Client: My target is the bacterial damage-inducible protein DinB: MTDREFLEQLVGYEVWANEQWLGTLGRFKDRARAEGVMRHIVGCYNGWLGLVAEWEGKPHEELDLEADMKDLLRRWRAVVQTRELDEVVEFTGGKGNKRRLAVRELVHHVLNHGSYHRGHLRGLAEAEGLADFPETDSLYYFIPRRSENLD

My starting design is a 91-residue minibinder: GKYKKAKTPEEQEEYIEELRKEYEELEEEFEKLNEDGLEELIEKVAELLDEVDGFLDFVEEMGADPEVIEQVKEVRKQVRILLNHLYALRP

The predicted pose of the binder on its target:
């Protein structure tokens, strides 16, 4: 399996994980806070895409969390499929400093950022005492999709 | 806003250049940004984007030259990419 093929699987994981948490948002007592975390996750897909694709992006405040999540991740899959993964891109970081990342590292950041903040959602769910909230650790995605585990 | 004064092609081209200068100044402000300035910069870039969106609506409604409309769209693209990037840099 090539690095591109694996990165595409990670985009598939990202969609799967987000769909479960989006489906859980209505169960939160503080739904606005949980939605804010999801908006930050989807906003990261939106905010980095303009640096690697010929596309303006979506208005951040008008993001449809489910539809735009799927569309933005489809566009990230296209970046994985078409860009030179070792190409270095330059950008200005949050403290004003020029930063450089390879395309593959930026893809990893965008996807790993989602897992980082879904951990925050898990913390919010635990603090509210929600039962049966999603388990989106990545092994739960890969185990049932590996033929050796099918009986 | 100020775009309402840009009624001739010359005035529109002058206003486009003003908007480009504002964008460049905000980019320079970004490059000098410290930890505490991100939210203030987001507000400034969002204000510029609102002005550019208003200008685009204005020139489209008055039937400005296609070249003018395309230049305004280019400025909007630059400003939106910057704003979206700033949102992605939030902790």
């Amino acid at each position: 399996m090539t690095d591109r093929e694996f990165l595409e699987q990670l985009v598939g994981y990202e969609v799967w994980a987000n769909e479960q948490w989006l489906g859980t948002l209505g169960r939160f007592k503080d739904r606005a806070r949980a939605e804010g975390v999801m908006r930050h996750i989807v906003g990261c897909y939106n905010g980095w895409l303009g640096l690697v694709a010929e596309w303006e992006g979506k208005p951040h405040e008008e993001l449809d969390l489910e539809a735009d999540m799927k569309d933005l991740l489809r566009r990230w899959r296209a970046v994985v499929q078409t860009r030179e993964l070792d190409e270095v891109v330059e950008f200005t970081g949050g403290k004003g400093n020029k930063r450089r990342l390879a395309v593959r590292e930026l893809v990893h950041h965008v996807l790993n950022h989602g897992s980082y903040h879904r951990g925050h959602l898990r913390g919010l769910a635990e603090a509210e005492g929600l039962a049966d909230f999603p388990e989106t650790d990545s092994l739960y995605y890969f185990i049932p999709r590996r033929s050796e585990n099918l009986d | 806003g100020k775009y309402k004064k840009a009624k001739t092609p010359e005035e529109q081209e002058e206003y486009i250049e003003e908007l480009r200068k504002e964008y460049e100044e905000l980019e320079e402000e970004f490059e000098k940004l410290n930890e505490d300035g991100l939210e203030e910069l987001i507000e400034k870039v969002a204000e510029l984007l609102d002005e550019v969106d208003g200008f685009l609506d204005f020139v489209e409604e008055m039937g400005a030259d296609p070249e003018v409309i395309e230049q305004v769209k280019e400025v909007r693209k630059q400003v939106r990419i910057l704003l979206n990037h700033l949102y992605a840099l939030r902790p």

How does it sit?

Consultant: Mostly on its third helix. Binder Arg76, Lys77 and Arg80 form salt bridges with an acidic target loop carrying Glu54 and Glu56, while binder His85 rests against target Trp48, Leu51 and Phe91. From the first helix and the following loop, binder Glu31 and Glu35 pair with target Lys98 and Lys95. All structures and outcomes here are computed predictions, not measurements.

Client: What about Glu31Phe+Lys77Arg? Glu31 has that bridge to target Lys98, and Lys77 pairs with target Glu54 and touches Glu56.

Consultant: It scores far below the starting design, our template for now. No reliable pose emerges. Losing a charge pair may hurt, but this design cannot separate the two changes.

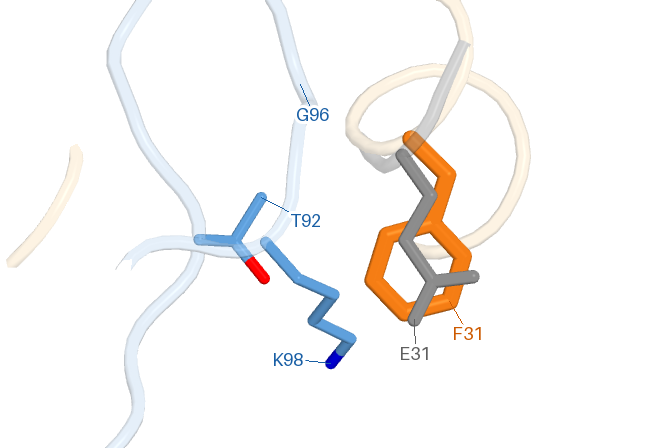
Glu31Phe near target Thr92, Gly96 and Lys98, with the old side chain gray, the new one orange and target residues blue. Only one of the repeated predictions is pictured each time, with dashes for its possible hydrogen bonds; the text follows the consensus of the predictions, so the two can differ.

Client: And Phe30Leu, in the first helix? The ring lies against target Thr92.

Consultant: That scores below the template. Leucine still touches Thr92, and hydrogen bonds to the target backbone appear elsewhere, so the contacts leave the drop unexplained. Perhaps the broader ring covers this strand better.

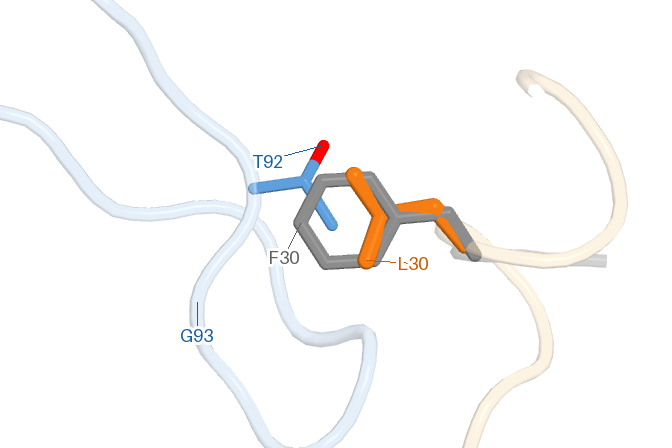
Phe30Leu beside target Thr92 and Gly93.

Client: Tyr87, in the third helix, leans on target His60. How does Tyr87His do?

Consultant: It also comes in below the template. Histidine keeps that contact, and binder Arg80 gains target Gly57 and Pro59. The larger tyrosine ring may simply fit better.

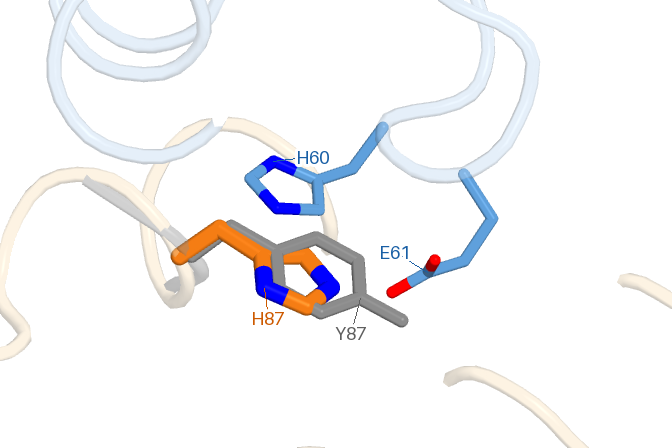
Tyr87His with target His60 and Glu61.

Client: What of Ala6Val+His85Phe? Ala6 is in a loop with no steady target contact, and His85 touches target Trp48, Leu51 and Phe91.

Consultant: This design scores above the template and replaces it, carrying both changes forward. Phe85 meets the same partners, although binder Leu89 loses its contacts, and Val6 stays off the target. A nonpolar ring probably suits this hydrophobic patch better than polar histidine, though neither change is tested alone.

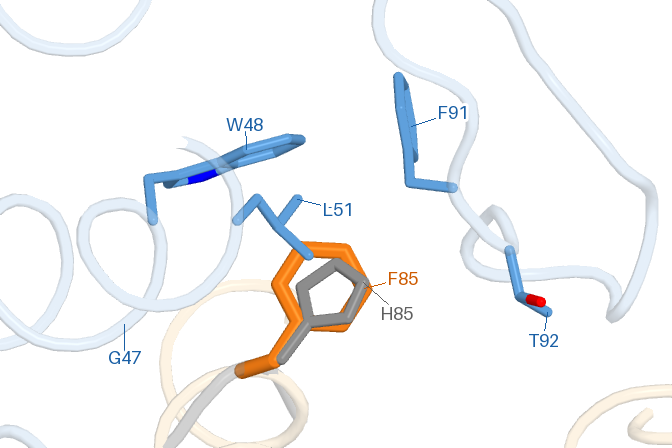
His85Phe among target Trp48, Leu51 and Phe91.

Client: Ala46, in the second helix, has no regular partner on the target. What does Ala46Ser do?

Consultant: It scores about level, so the template stays. Serine finds no partner either, which likely explains the indifference, although binder Glu31 stops packing against target Lys98.

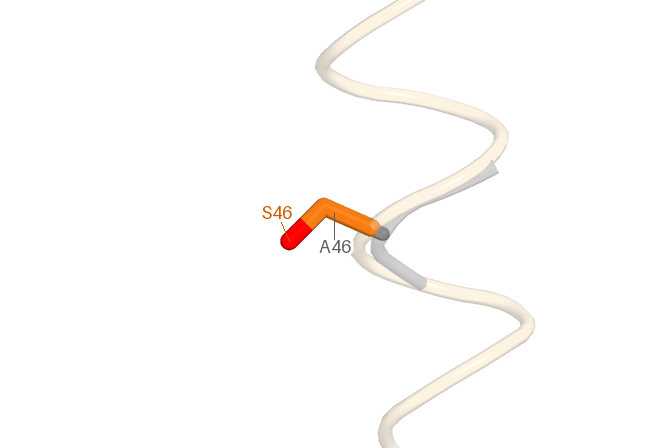
Ala46Ser, with no target residue close enough to draw.

Client: And Leu33Ile+Arg80Asn? Loop residue Leu33 grazes target Gly94, Lys95 and Gly96, while Arg80 lies against target Glu56 in a salt bridge.

Consultant: Roughly a tie, and neither change is kept. Ile33 brushes the same residues. Asn80 hydrogen-bonds to target Glu56 and the Gly57 backbone and touches Pro59, while binder Asn84 adds bonds to the target backbone. These may make up for the lost bridge.

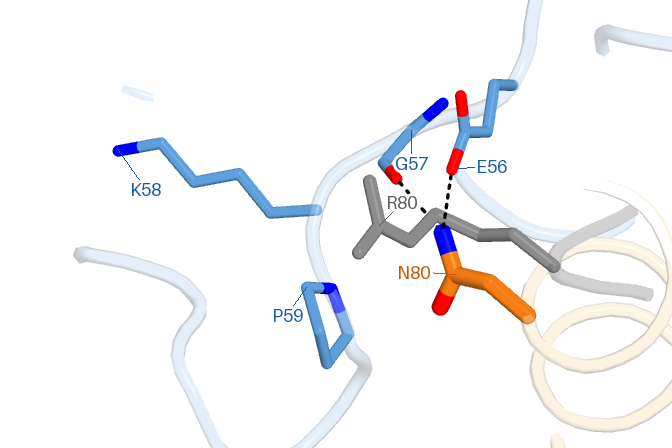
Arg80Asn beside target Glu56, Gly57, Lys58 and Pro59.

Client: How about Arg76Ile+Arg80Lys? Both arginines pair with target Glu56.

Consultant: The design falls far below the template, with no dependable placement on the target. Isoleucine removes a charge, and lysine offers fewer hydrogen bonds than arginine, so together they may undo the hold on Glu56.

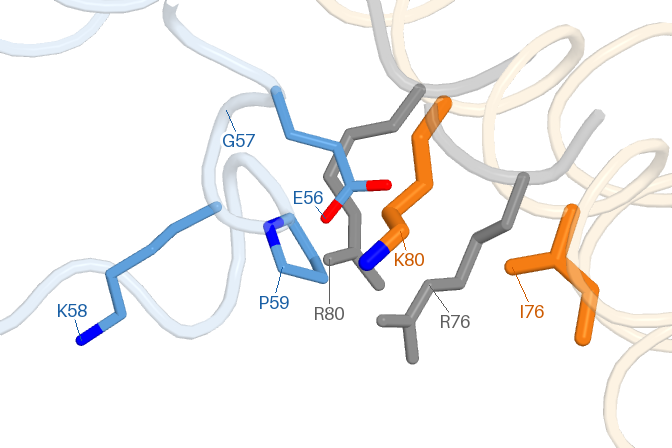
Arg76Ile+Arg80Lys near target Glu56, Gly57, Lys58 and Pro59.

Client: Take Arg76Glu+Tyr87Leu. Arg76 bridges to target Glu56, and Tyr87 rests on target His60.

Consultant: That pair scores below the template. Leu87 still touches His60, but Glu76 has no steady partner, and binder Arg80 cedes its Glu56 bridge to binder Lys77. An acid beside an acidic loop is plausibly repelled, though the lost ring could also matter.

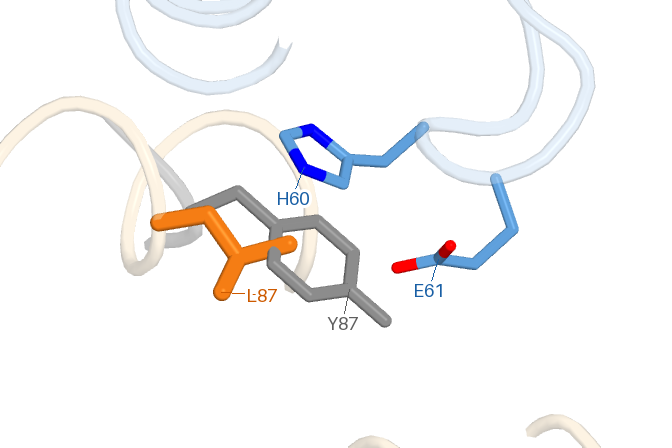
Tyr87Leu with target His60 and Glu61.

Client: What about Lys77Arg alone? In this template, Lys77 sits against target Glu56.

Consultant: By itself it scores below the template. Arginine keeps both the charge and the contact, so neither explains the result.

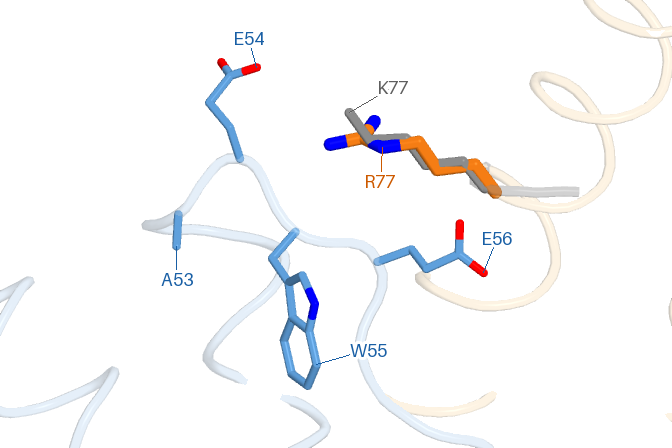
Lys77Arg near target Glu54, Trp55 and Glu56.

Client: And Arg80Gln, replacing an arginine that pairs with target Glu56?

Consultant: It lands far below the template. Gln80 touches only target Pro59, and binder Ile81 loses target Gly50. Neutral asparagine is tolerated alongside Leu33Ile, so charge seems only part of the story. Glutamine may suffer because it misses asparagine's hydrogen bonds to the loop.

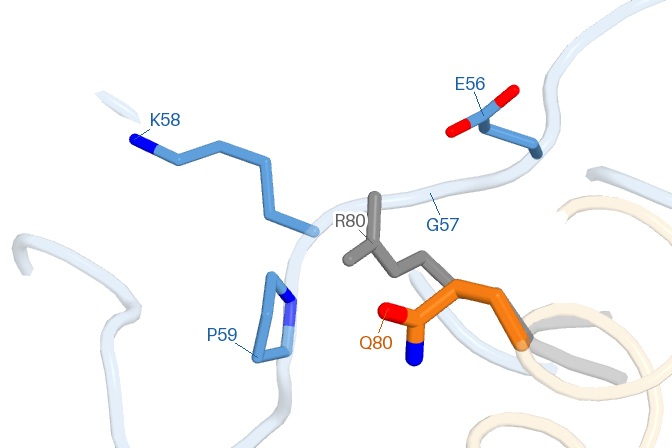
Arg80Gln beside target Glu56, Gly57, Lys58 and Pro59.

Client: How does Lys77Arg+Tyr87His fare? The old residues touch target Glu56 and His60, respectively.

Consultant: Together they score below the template, as each does separately. Both contacts persist. Binder Ala88 and Leu89 gain packing while Glu31 and Ile81 lose some, and apparently neither change rescues the other.

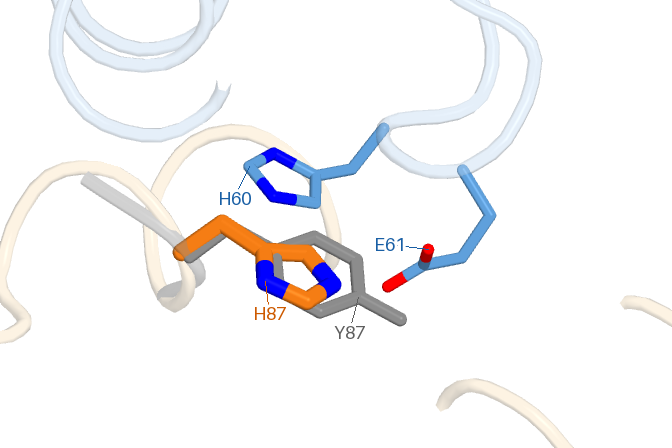
Tyr87His near target His60 and Glu61.

Client: Asn34 lies in the loop after the first helix, without lasting target contact. What about Asn34Gly?

Consultant: It scores above the template and takes its place. The Gly34 backbone hydrogen-bonds to the backbone of target Lys95, though binder Glu31 loses its packing against target Lys98. Glycine allows backbone angles that other residues resist, which probably lets the two loops meet.

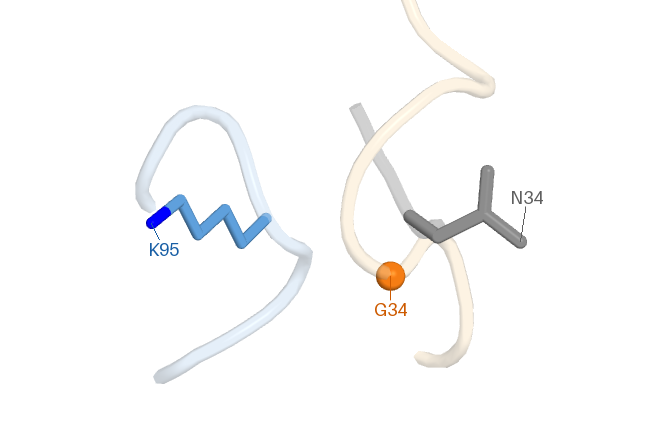
Asn34Gly beside target Lys95.

Client: And Asn84Gln, in the third helix? Asn84 hydrogen-bonds to the backbone of target Lys58.

Consultant: That one scores far below the template. Gln84 lies along target Gly57 through His60 and bonds to the His60 backbone instead, while binder Tyr87 loses a hydrogen bond to target Glu61. Despite the added contacts, the longer side chain may shift the helix against this loop.

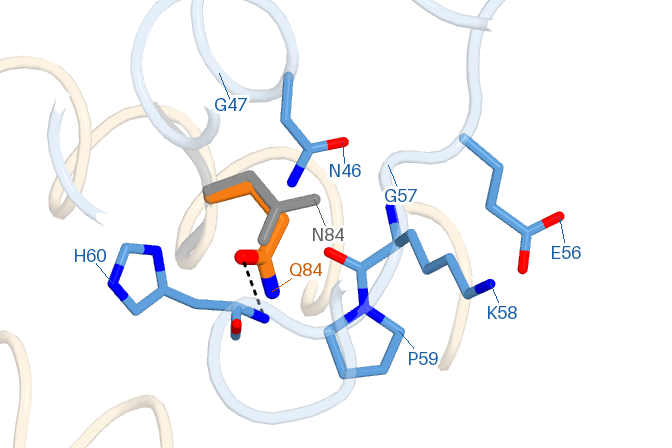
Asn84Gln with target Gly57, Lys58, Pro59 and His60.

Client: Phe85 now touches target Trp48 and Phe91. What happens with Phe85Leu?

Consultant: The design drops below the template. Leu85 keeps Trp48, which binder Leu89 also reaches, but loses Phe91. Being hydrophobic seems insufficient without a ring to span both aromatic partners.

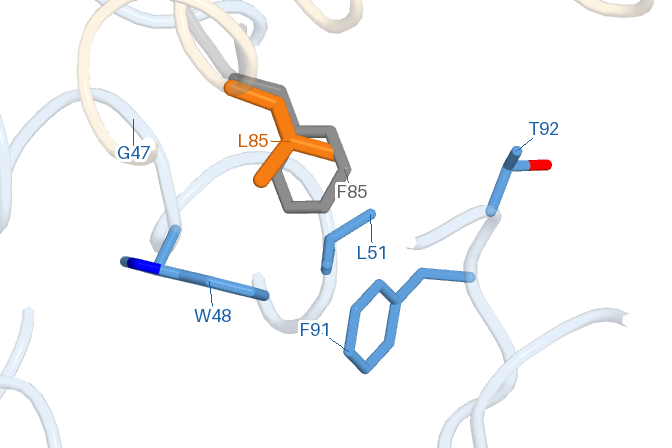
Phe85Leu among target Trp48, Leu51 and Phe91.

Client: What about Glu27Lys? Glu27 is in the first helix and has no steady target contact.

Consultant: This scores above the template and is kept. Lys27 has no steady partner either. Elsewhere, binder Ile81 trades target Glu56 for Glu54, binder Asn84 bonds to target Gly57, and binder Leu89 reaches target Gly94, while binder Tyr87 loses its bond to target Glu61. The charge reversal may act at long range or within the binder, but no direct contact explains it.

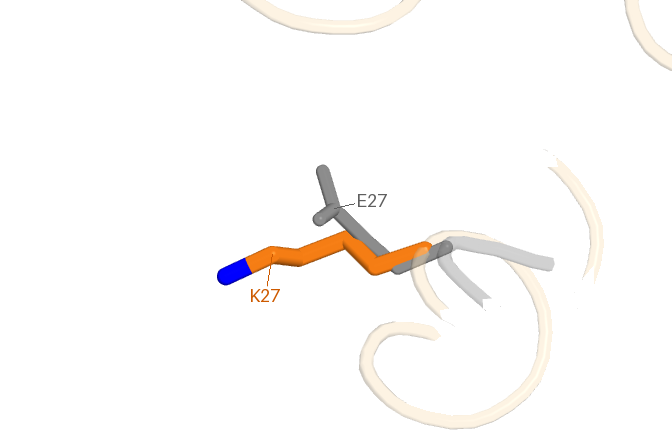
Glu27Lys, with no target residue near enough to show.

Client: Which design is best overall?

Consultant: The one carrying Ala6Val+Glu27Lys+Asn34Gly+His85Phe, which scores far above the start and has a confidently predicted interface: GKYKKVKTPEEQEEYIEELRKEYEELKEEFEKLGEDGLEELIEKVAELLDEVDGFLDFVEEMGADPEVIEQVKEVRKQVRILLNFLYALRP

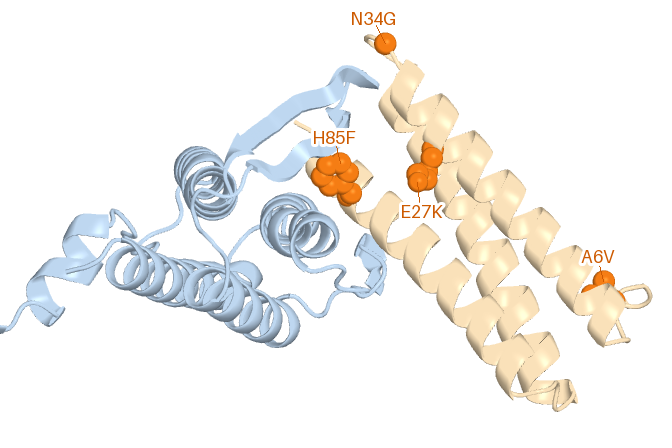
The final complex, with the target pale blue, the binder pale orange and side chains that differ from the start as orange spheres.

Client: So what does this target want from a binder?

Consultant: The predictions favor a third helix that serves two surfaces. For the hydrophobic patch of target Trp48, Leu51 and Phe91, they favor phenylalanine at binder position 85. For the acidic loop, they favor binder Arg76 and Arg80 paired with target Glu56, Lys77 and Ile81 packed alongside, and a short Asn84 bonding to the target backbone.

Around that core, they favor the rings of binder Phe30 and Tyr87 against target Thr92 and His60, and the acids Glu31 and Glu35 facing target Lys98 and Lys95. Glycine is preferred at binder position 34, as is lysine at 27, for less clear reasons.

They argue against smaller side chains at binder positions 30, 85 and 87, arginine at 77, and especially glutamine at 80 or 84. Designs replacing binder Glu31 or Arg76 also score lower, though each carries a second change. Extra contacts alone do not promise better predicted binding.